Interviewer: The starting design is an 86-residue minibinder against a CENP-V/GFA domain-containing protein from Comamonadaceae.

The target's sequence is: MSTPHPIRCRCGQVRGALAFPDQALRLVCYCRDCQTAAHALGAPERTVDANGGTAIVASLQSNLAFTQGSDQLACLSLTDKGLYRWYASCCGTPIANTVRRPQMSYVGIVHSCLGESAQQVAQAWPGHFDVNPTHAKGPVAKPGFKALVGTLKIARFVLGARFTGRWRQSPFFRNGSAQPATDVRVLAHAELERARQSV

The binder's starting sequence is: MSDEELAKEVRKLMKEMFDKKKLEEFIKENPIEEIEEILAALGAMLAWSYEEIKDDEEVMKAFREVVKQYLKLLELLEKKEKEEAQ

Predicted structure:
């Protein structure tokens, strides 16, 4: 078993760990929504690189545990149908993204809680694939076969969690239900538009 | 990894995920509602992948094989639905 990888927010109040970090996959997402969310949370330069990419480590929600400060976890969504975007309310550090259906137990862990920089996170997970290059602010490699392989690997571990029932073990949902662990703030239209214009 | 090595990885993952005996047992042993939820999740993931690769014909050739397997699973679900509705 590999050593769990520490999770912490920038100010140190939220702490946890990612189990099985060697089974996780790093990706860089250039989508408009990831860029918008970084602006909505503030200090986007800490989250989004010069090309508009957000480094994300994909794993199962059951692999995350918070050992300190879980009462500081907050959730926003850009729209009432968007991803749940989990962050540390104490300092605004992005933590993780989940879908609204707990049976889809994927989690995209944002690099900001996995290390001091996206470069340090890249050293811990040296391979990666790029997704959503259309909204990138600079040149990005074509996704190609890497993106298909990455998606199939994510599908395999999500299906495995579904078959074994591990999807029910999540810090983001209450006891195998669709109820998120905290209230979800959906951005007001004006707030969303300001964040989009900042991208 | 070269594109040839990555294409081999896709075929390996397909064999693991779409093993016929395991899938037939899954369909037999699980209620329709559980099967529907899993297929919905897989379908969403395939839709995400399609949006990334749709303009790359070499990758699309491999992707279409994955979609064919997914469609066979939908057919198995339909058969089970008809059998339980009789």
């Amino acid at each position: 078993m590999s050593t769990p990888h520490p999770i912490r927010c920038r100010c140190g109040q939220v702490r946890g760990a990612l189990a099985f970090p060697d089974q996780a996959l790093r990706l860089v997402c250039y989508c408009r929504d990831c860029q918008t969310a970084a602006h909505a949370l503030g200090a986007p330069e800490r989250t989004v690189d010069a090309n508009g990419g957000t480094a994300i480590v994909a794993s199962l929600q059951s692999n995350l545990a918070f050992t300190q400060g879980s009462d500081q976890l907050a959730c926003l969504s850009l729209t009432d149908k968007g991803l749940y975007r989990w962050y540390a309310s104490c300092c605004g550090t992005p933590i993780a993204n989940t879908v609204r259906r707990p049976q889809m137990s994927y989690v995209g862990i944002v690099h900001s809680c996995l290390g001091e920089s996206a470069q340090q996170v890249a050293q811990a997970w040296p391979g990666h694939f790029d997704v959503n290059p259309t909204h990138a602010k600079g040149p990005v490699a074509k996704p190609g076969f890497k993106a298909l392989v990455g998606t199939l690997k994510i599908a395999r571990f999500v299906l495995g969690a579904r078959f074994t029932g591990r999807w029910r073990q999540s810090p983001f949902f209450r006891n195998g239900s669709a109820q998120p662990a905290t209230d979800v703030r959906v951005l007001a239209h004006a707030e969303l538009e300001r964040a989009r214009q900042s991208v | 990894m070269s594109d040839e090595e990555l294409a081999k990885e896709v075929r390996k993952l397909m064999k693991e995920m779409f093993d016929k005996k395991k899938l037939e047992e899954f369909i037999k042993e699980n209620p329709i509602e559980e099967i529907e939820e899993i297929l919905a999740a897989l379908g969403a993931m395939l839709a995400w992948s399609y949006e990334e690769i749709k303009d790359d014909e070499e990758v699309m050739k491999a992707f279409r094989e994955v979609v064919k397997q997914y469609l066979k699973l939908l057919e198995l679900l339909e058969k089970k639905e008809k059998e339980e509705a009789q």

How does it sit?

Designer: Its four helices gather around a target helix running from F145 to F163. Binder residues such as L13, M45, V59 and F63 cover that helix's hydrophobic side chains. Around them, binder E16 forms a salt bridge with target R156, E34 and E37 with target R162, and D56 with target K142. These structures and the effects of each substitution are computed, not measured.

Interviewer: With E to A at position 37, does the binder become less sticky toward the target?

Designer: Yes, it is predicted to be far less sticky. Alanine loses the salt bridge to target R162 and only grazes target R101, which suggests that the negative charge matters. The starting design remains the incumbent, the best so far, on which each trial builds.

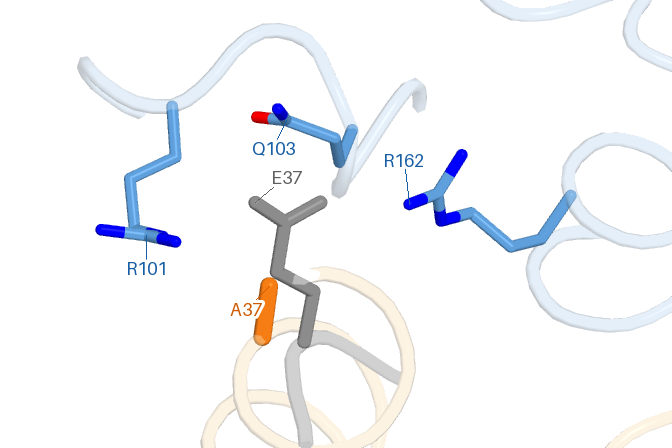
E to A at position 37, with the old side chain gray, the new one orange, and target R101, Q103 and R162 blue. Dashes in these pictures mark polar contacts in a single prediction; only those that persist from model to model count as bonds in the text.

Interviewer: Does E to W at position 9 improve binding over the incumbent?

Designer: No, predicted binding declines sharply. Binder E9, in the first helix, lies against target V149 and K153. The variant has no reliable placement, so I can only infer that an acid suits the lysine's neighborhood better than a bulky ring.

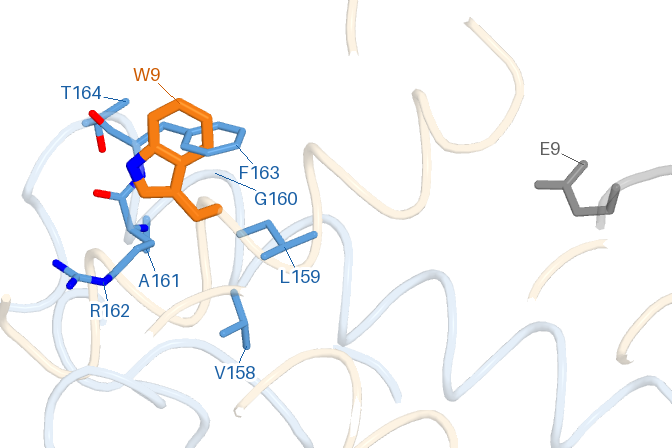
E to W at position 9, overlaid on the earlier design's pose, with target V158 through T164.

Interviewer: With V to E at position 10 and E to S at position 37, does it bind more tightly?

Designer: No, far less tightly in the prediction, and its placement is uncertain. The pair puts a charge where valine meets target L148 and L152, and removes an acid from beside target R162. Either could be responsible.

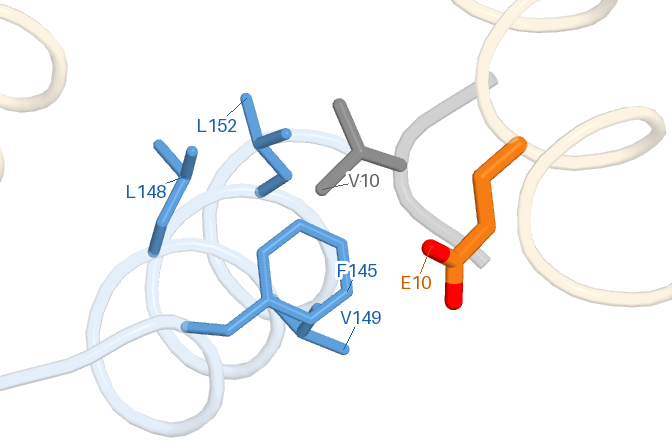
V to E at position 10, with target F145, L148, V149 and L152.

Interviewer: Does D to S at position 56 improve binding, or is it a liability?

Designer: It's a predicted liability. Binder D56 reaches from a loop to pair with target K142, whereas serine finds no lasting contact. Losing that charge pair is the likely cost.

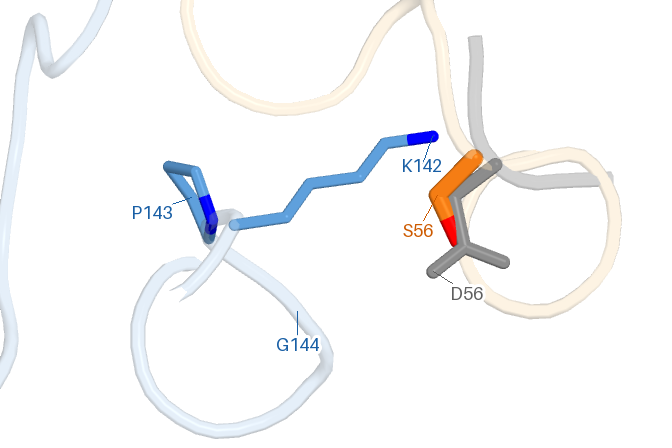
D to S at position 56, with target K142, P143 and G144.

Interviewer: Does V to I at position 10 make the binder less sticky?

Designer: No, it is modelled as about equally sticky. Isoleucine keeps target L148 and L152 and adds F145 and V149, while binder E58 also reaches target F145. The extra contact brings no clear benefit, so the incumbent stays.

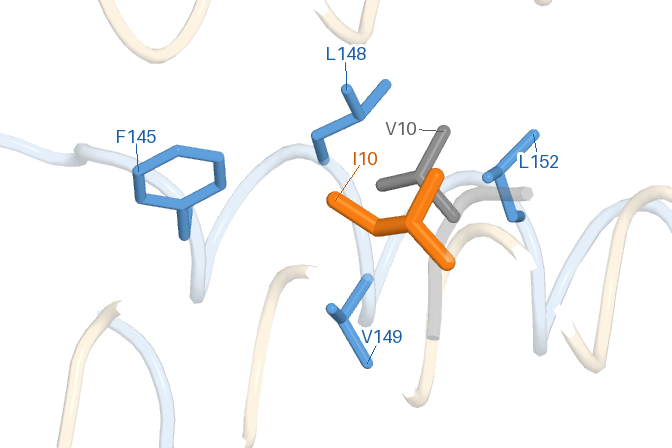
V to I at position 10, with target F145, L148, V149 and L152.

Interviewer: Does the version with M to I at position 17 show improved binding?

Designer: Yes, predicted binding improves, making this the incumbent. This first-helix position stays against target R156 but trades target A155 for L152. A branched, less flexible side chain may settle more readily against that leucine.

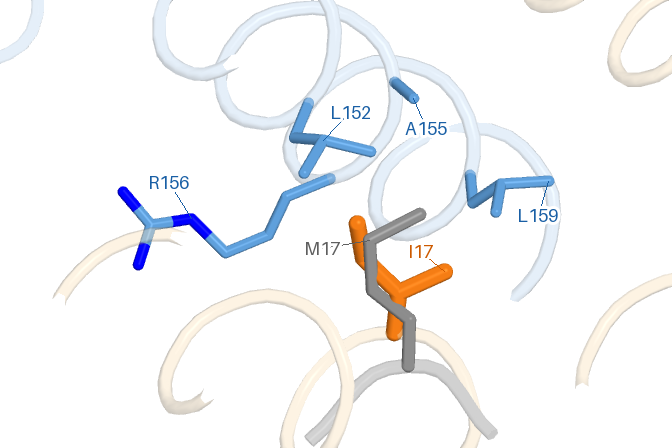
M to I at position 17, with target L152, A155, R156 and L159.

Interviewer: Take D to H at position 3 with I to M at position 17. Does that bind more tightly?

Designer: No, it is expected to bind far less tightly. Histidine touches target F145 as aspartate does, and methionine regains target A155. Binder E34 gains packing against target R162, but binder L6 and S49 lose target V149 and T151 respectively. Giving up isoleucine probably explains some of the drop, and histidine may add to it.

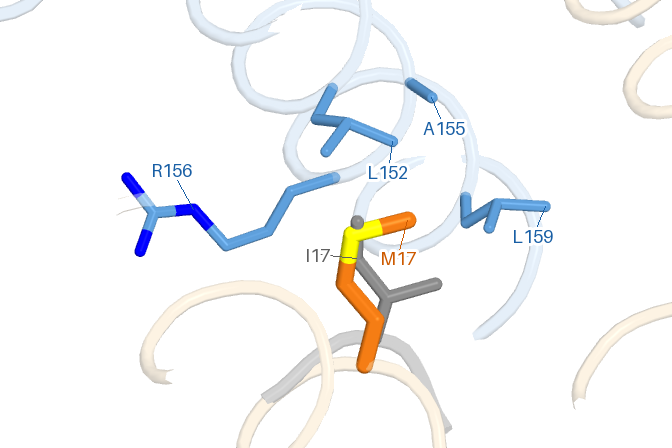
I to M at position 17, with target L152, A155, R156 and L159.

Interviewer: Do E to D at position 9 and A to N at position 41 help, or are they a liability?

Designer: Together they're a predicted liability. Aspartate keeps contact with target V149. In the binder's third helix, position 41 exchanges a faint touch on target M104 for a hydrogen bond to target R101. Those contacts don't explain the decline.

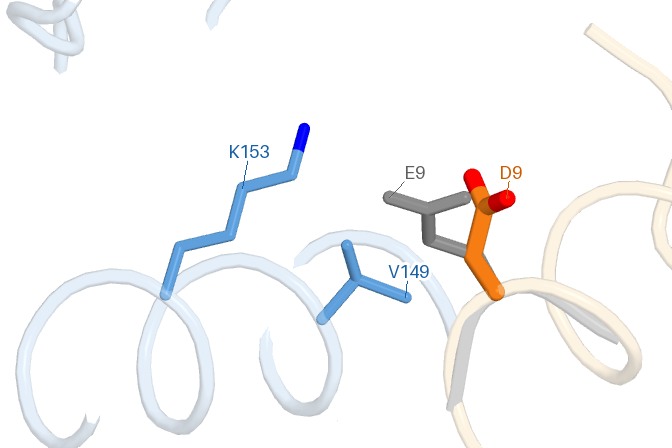
E to D at position 9, with target V149 and K153.

Interviewer: With M to F at position 45 and A to V at position 62, is the binder less sticky?

Designer: No, it is predicted to be stickier, and both substitutions join the incumbent. Binder F45 keeps target I154 and A155, leaves T151, and adds M104 and V158. Binder V62, like the alanine, rests on target F145. Nearby, binder W48 swaps its hydrogen bond to target N132 for packing against T151 and I154, and binder S49 now hydrogen-bonds to target T151. Fuller hydrophobic coverage may explain the gain, though neither substitution can take the credit alone.

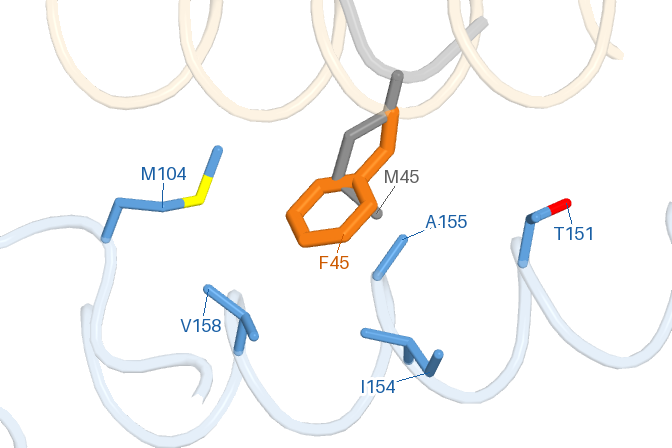
M to F at position 45, with target M104, T151, I154, A155 and V158.

Interviewer: Compared with that incumbent, does F to L at position 63 improve binding?

Designer: No, computed binding declines steeply. Both side chains reach target L148 from the binder's fourth helix. Elsewhere, binder I53 moves from target L148 to G144, and binder L23 loses target F163. The larger ring may support the surrounding packing.

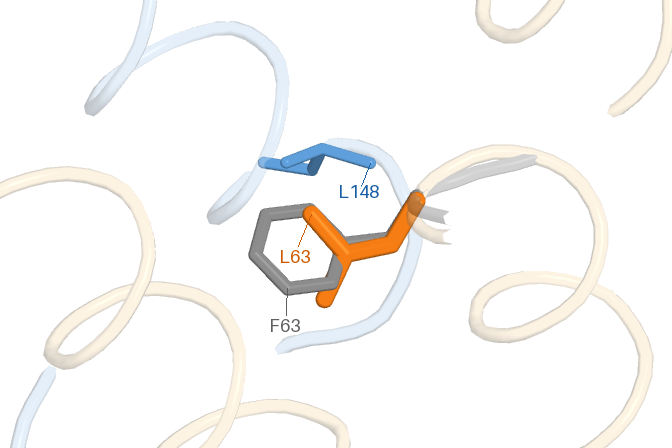
F to L at position 63, with target L148.

Interviewer: Does F to Y at position 45 make it bind more tightly?

Designer: No, less tightly, according to the prediction. Tyrosine meets the same target residues, M104, I154, A155 and V158, though binder L23 loses target F163. The added hydroxyl is probably poorly suited to such a greasy patch.

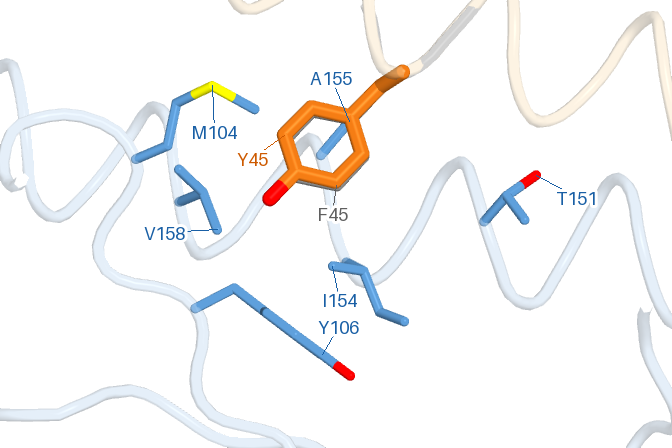
F to Y at position 45, with target M104, Y106, I154, A155 and V158.

Interviewer: Is V to I at position 10 with E to N at position 16 an improvement or a liability?

Designer: It's a large predicted liability, with no dependable pose. In the incumbent, V10 touches target L148 and E16 pairs with target R156. Isoleucine alone is neutral in an earlier trial, so I suspect the lost acid, although the background differs.

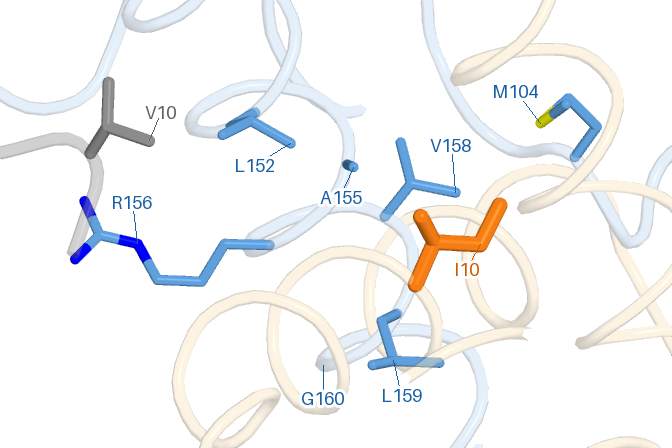
V to I at position 10, overlaid on the earlier design's pose, with target residues including L152, A155 and R156.

Interviewer: With W to F at position 48 and V to A at position 59, does it become less sticky?

Designer: Yes, it is modelled as less sticky. Binder position 48 keeps target V131 but loses T151 and I154, while position 59 keeps target F145 but loses G144 and L148. Binder S49 also loses its hydrogen bond. Either smaller side chain could leave the surface underfilled.

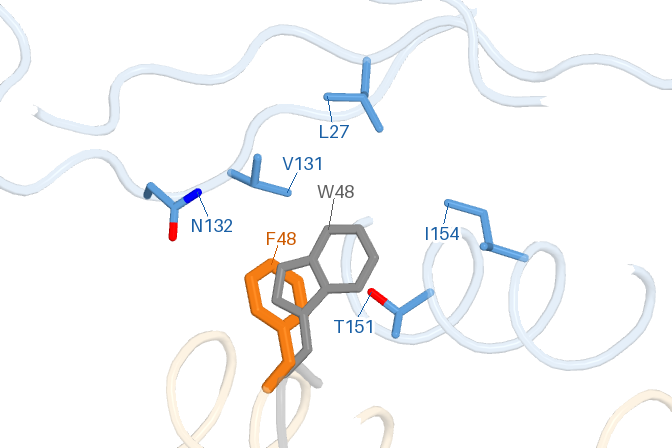
W to F at position 48, with target L27, V131, N132, T151 and I154.

Interviewer: Does I to L at position 53 improve on the incumbent's binding?

Designer: No, predicted binding declines. Leucine keeps target L148 and adds P143 and G144, but binder L23, A41 and F45 lose target F163, M104 and V158 respectively. Different branching in the third helix may shift the fit farther along the interface.

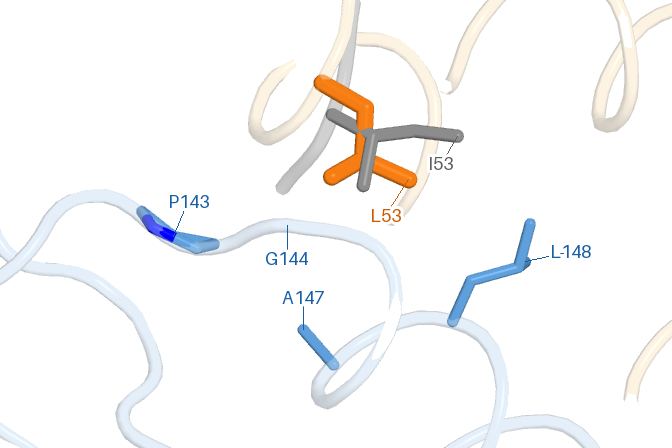
I to L at position 53, with target P143, G144, A147 and L148.

Interviewer: Does the variant with E to N at position 9 bind more tightly?

Designer: No, it is expected to bind far less tightly, and it cannot be placed with confidence. Glutamate lies against target V149 and K153. Since small asparagine and large tryptophan both fare badly, lost charge seems a better explanation than bulk, though no salt bridge is modelled there.

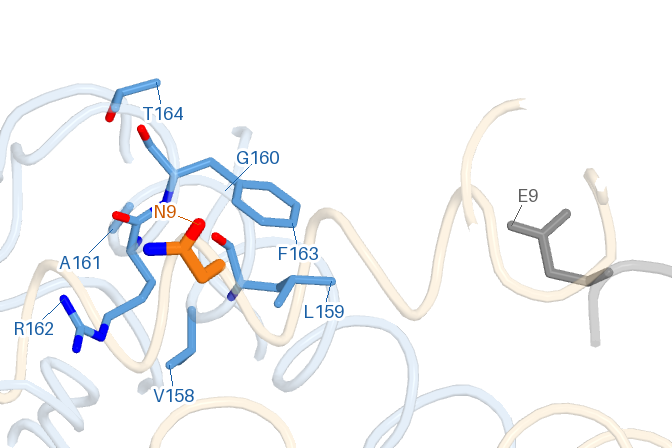
E to N at position 9, overlaid on the earlier design's pose, with target V158 through T164.

Interviewer: Do V to A at position 10 and E to D at position 37 improve binding, or are they a liability?

Designer: Neither; the prediction is about neutral, so the incumbent stays. Alanine still touches target L148, which binder V62 now reaches too. Aspartate keeps the salt bridge to target R162 and adds one to R101, suggesting that charge matters more than length at binder position 37.

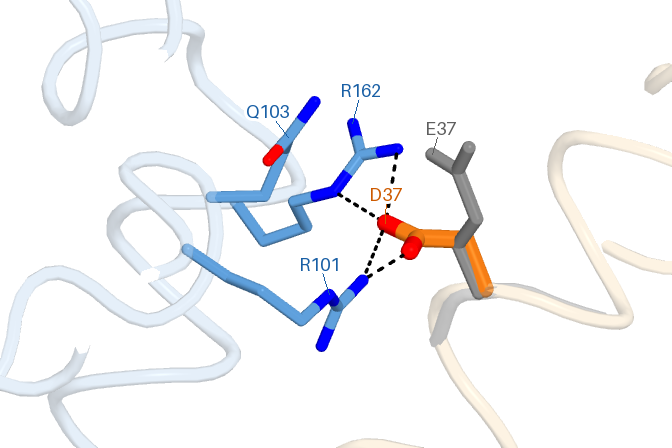
E to D at position 37, with target R101, Q103 and R162.

Interviewer: With V to M at position 59, is the binder less sticky?

Designer: Yes, far less sticky in the prediction. Methionine keeps target G144 and F145 but loses L148. Binder F63 and V66 lose target L148 and L152 respectively, and binder S49 loses its hydrogen bond. The longer side chain may push the fourth helix away.

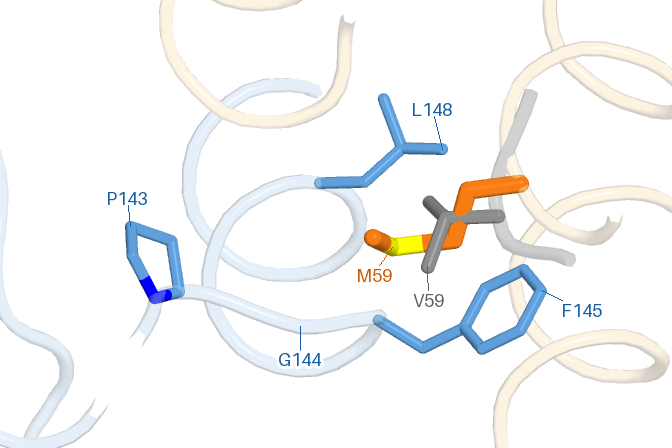
V to M at position 59, with target P143, G144, F145 and L148.

Interviewer: Does L to F at position 6 improve binding?

Designer: No, predicted binding is on a par, and leucine stays. The ring keeps target F145 and trades V149 for K146, so this first-helix site seems to accommodate either shape.

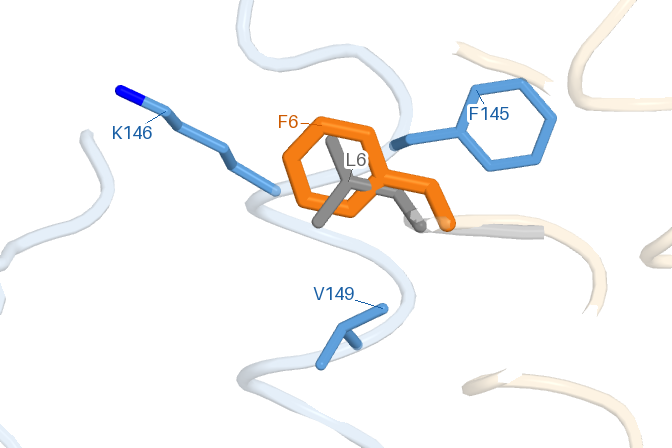
L to F at position 6, with target F145, K146 and V149.

Interviewer: Which design is best overall?

Designer: The one carrying M to I at position 17, M to F at position 45 and A to V at position 62. It is predicted to bind far better than the start, with a confidently modelled interface.

Its sequence is: MSDEELAKEVRKLMKEIFDKKKLEEFIKENPIEEIEEILAALGAFLAWSYEEIKDDEEVMKVFREVVKQYLKLLELLEKKEKEEAQ

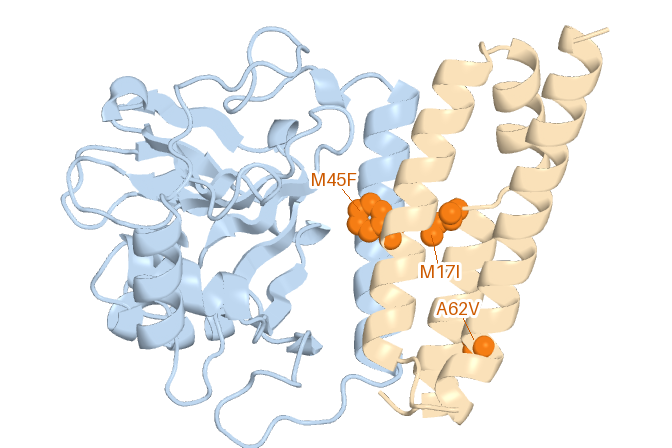
The whole final complex, with the target pale blue, the binder pale orange, and side chains that differ from the start as orange spheres.

Interviewer: What does this target want from a binder?

Designer: The predictions favor closely fitted hydrophobic side chains around the target helix. That means binder I17 against target L152, F45 against target M104, I154 and V158, and I53, V59 and F63 around target L148. Binder W48 and V62 also belong to that surface, though their support comes only from paired substitutions.

They also favor acids facing the target's basic residues: binder position 37 by R162, 56 by K142, 9 near K153 and, less certainly, 16 by R156. Binder positions 6 and 10 appear to tolerate some hydrophobic variation.

The predictions argue against neutralizing those acids, adding a hydroxyl at binder position 45, changing the branching at 53, lengthening 59 or shrinking 63. They favor preserving the fit along the whole helix over adding contacts at a single spot.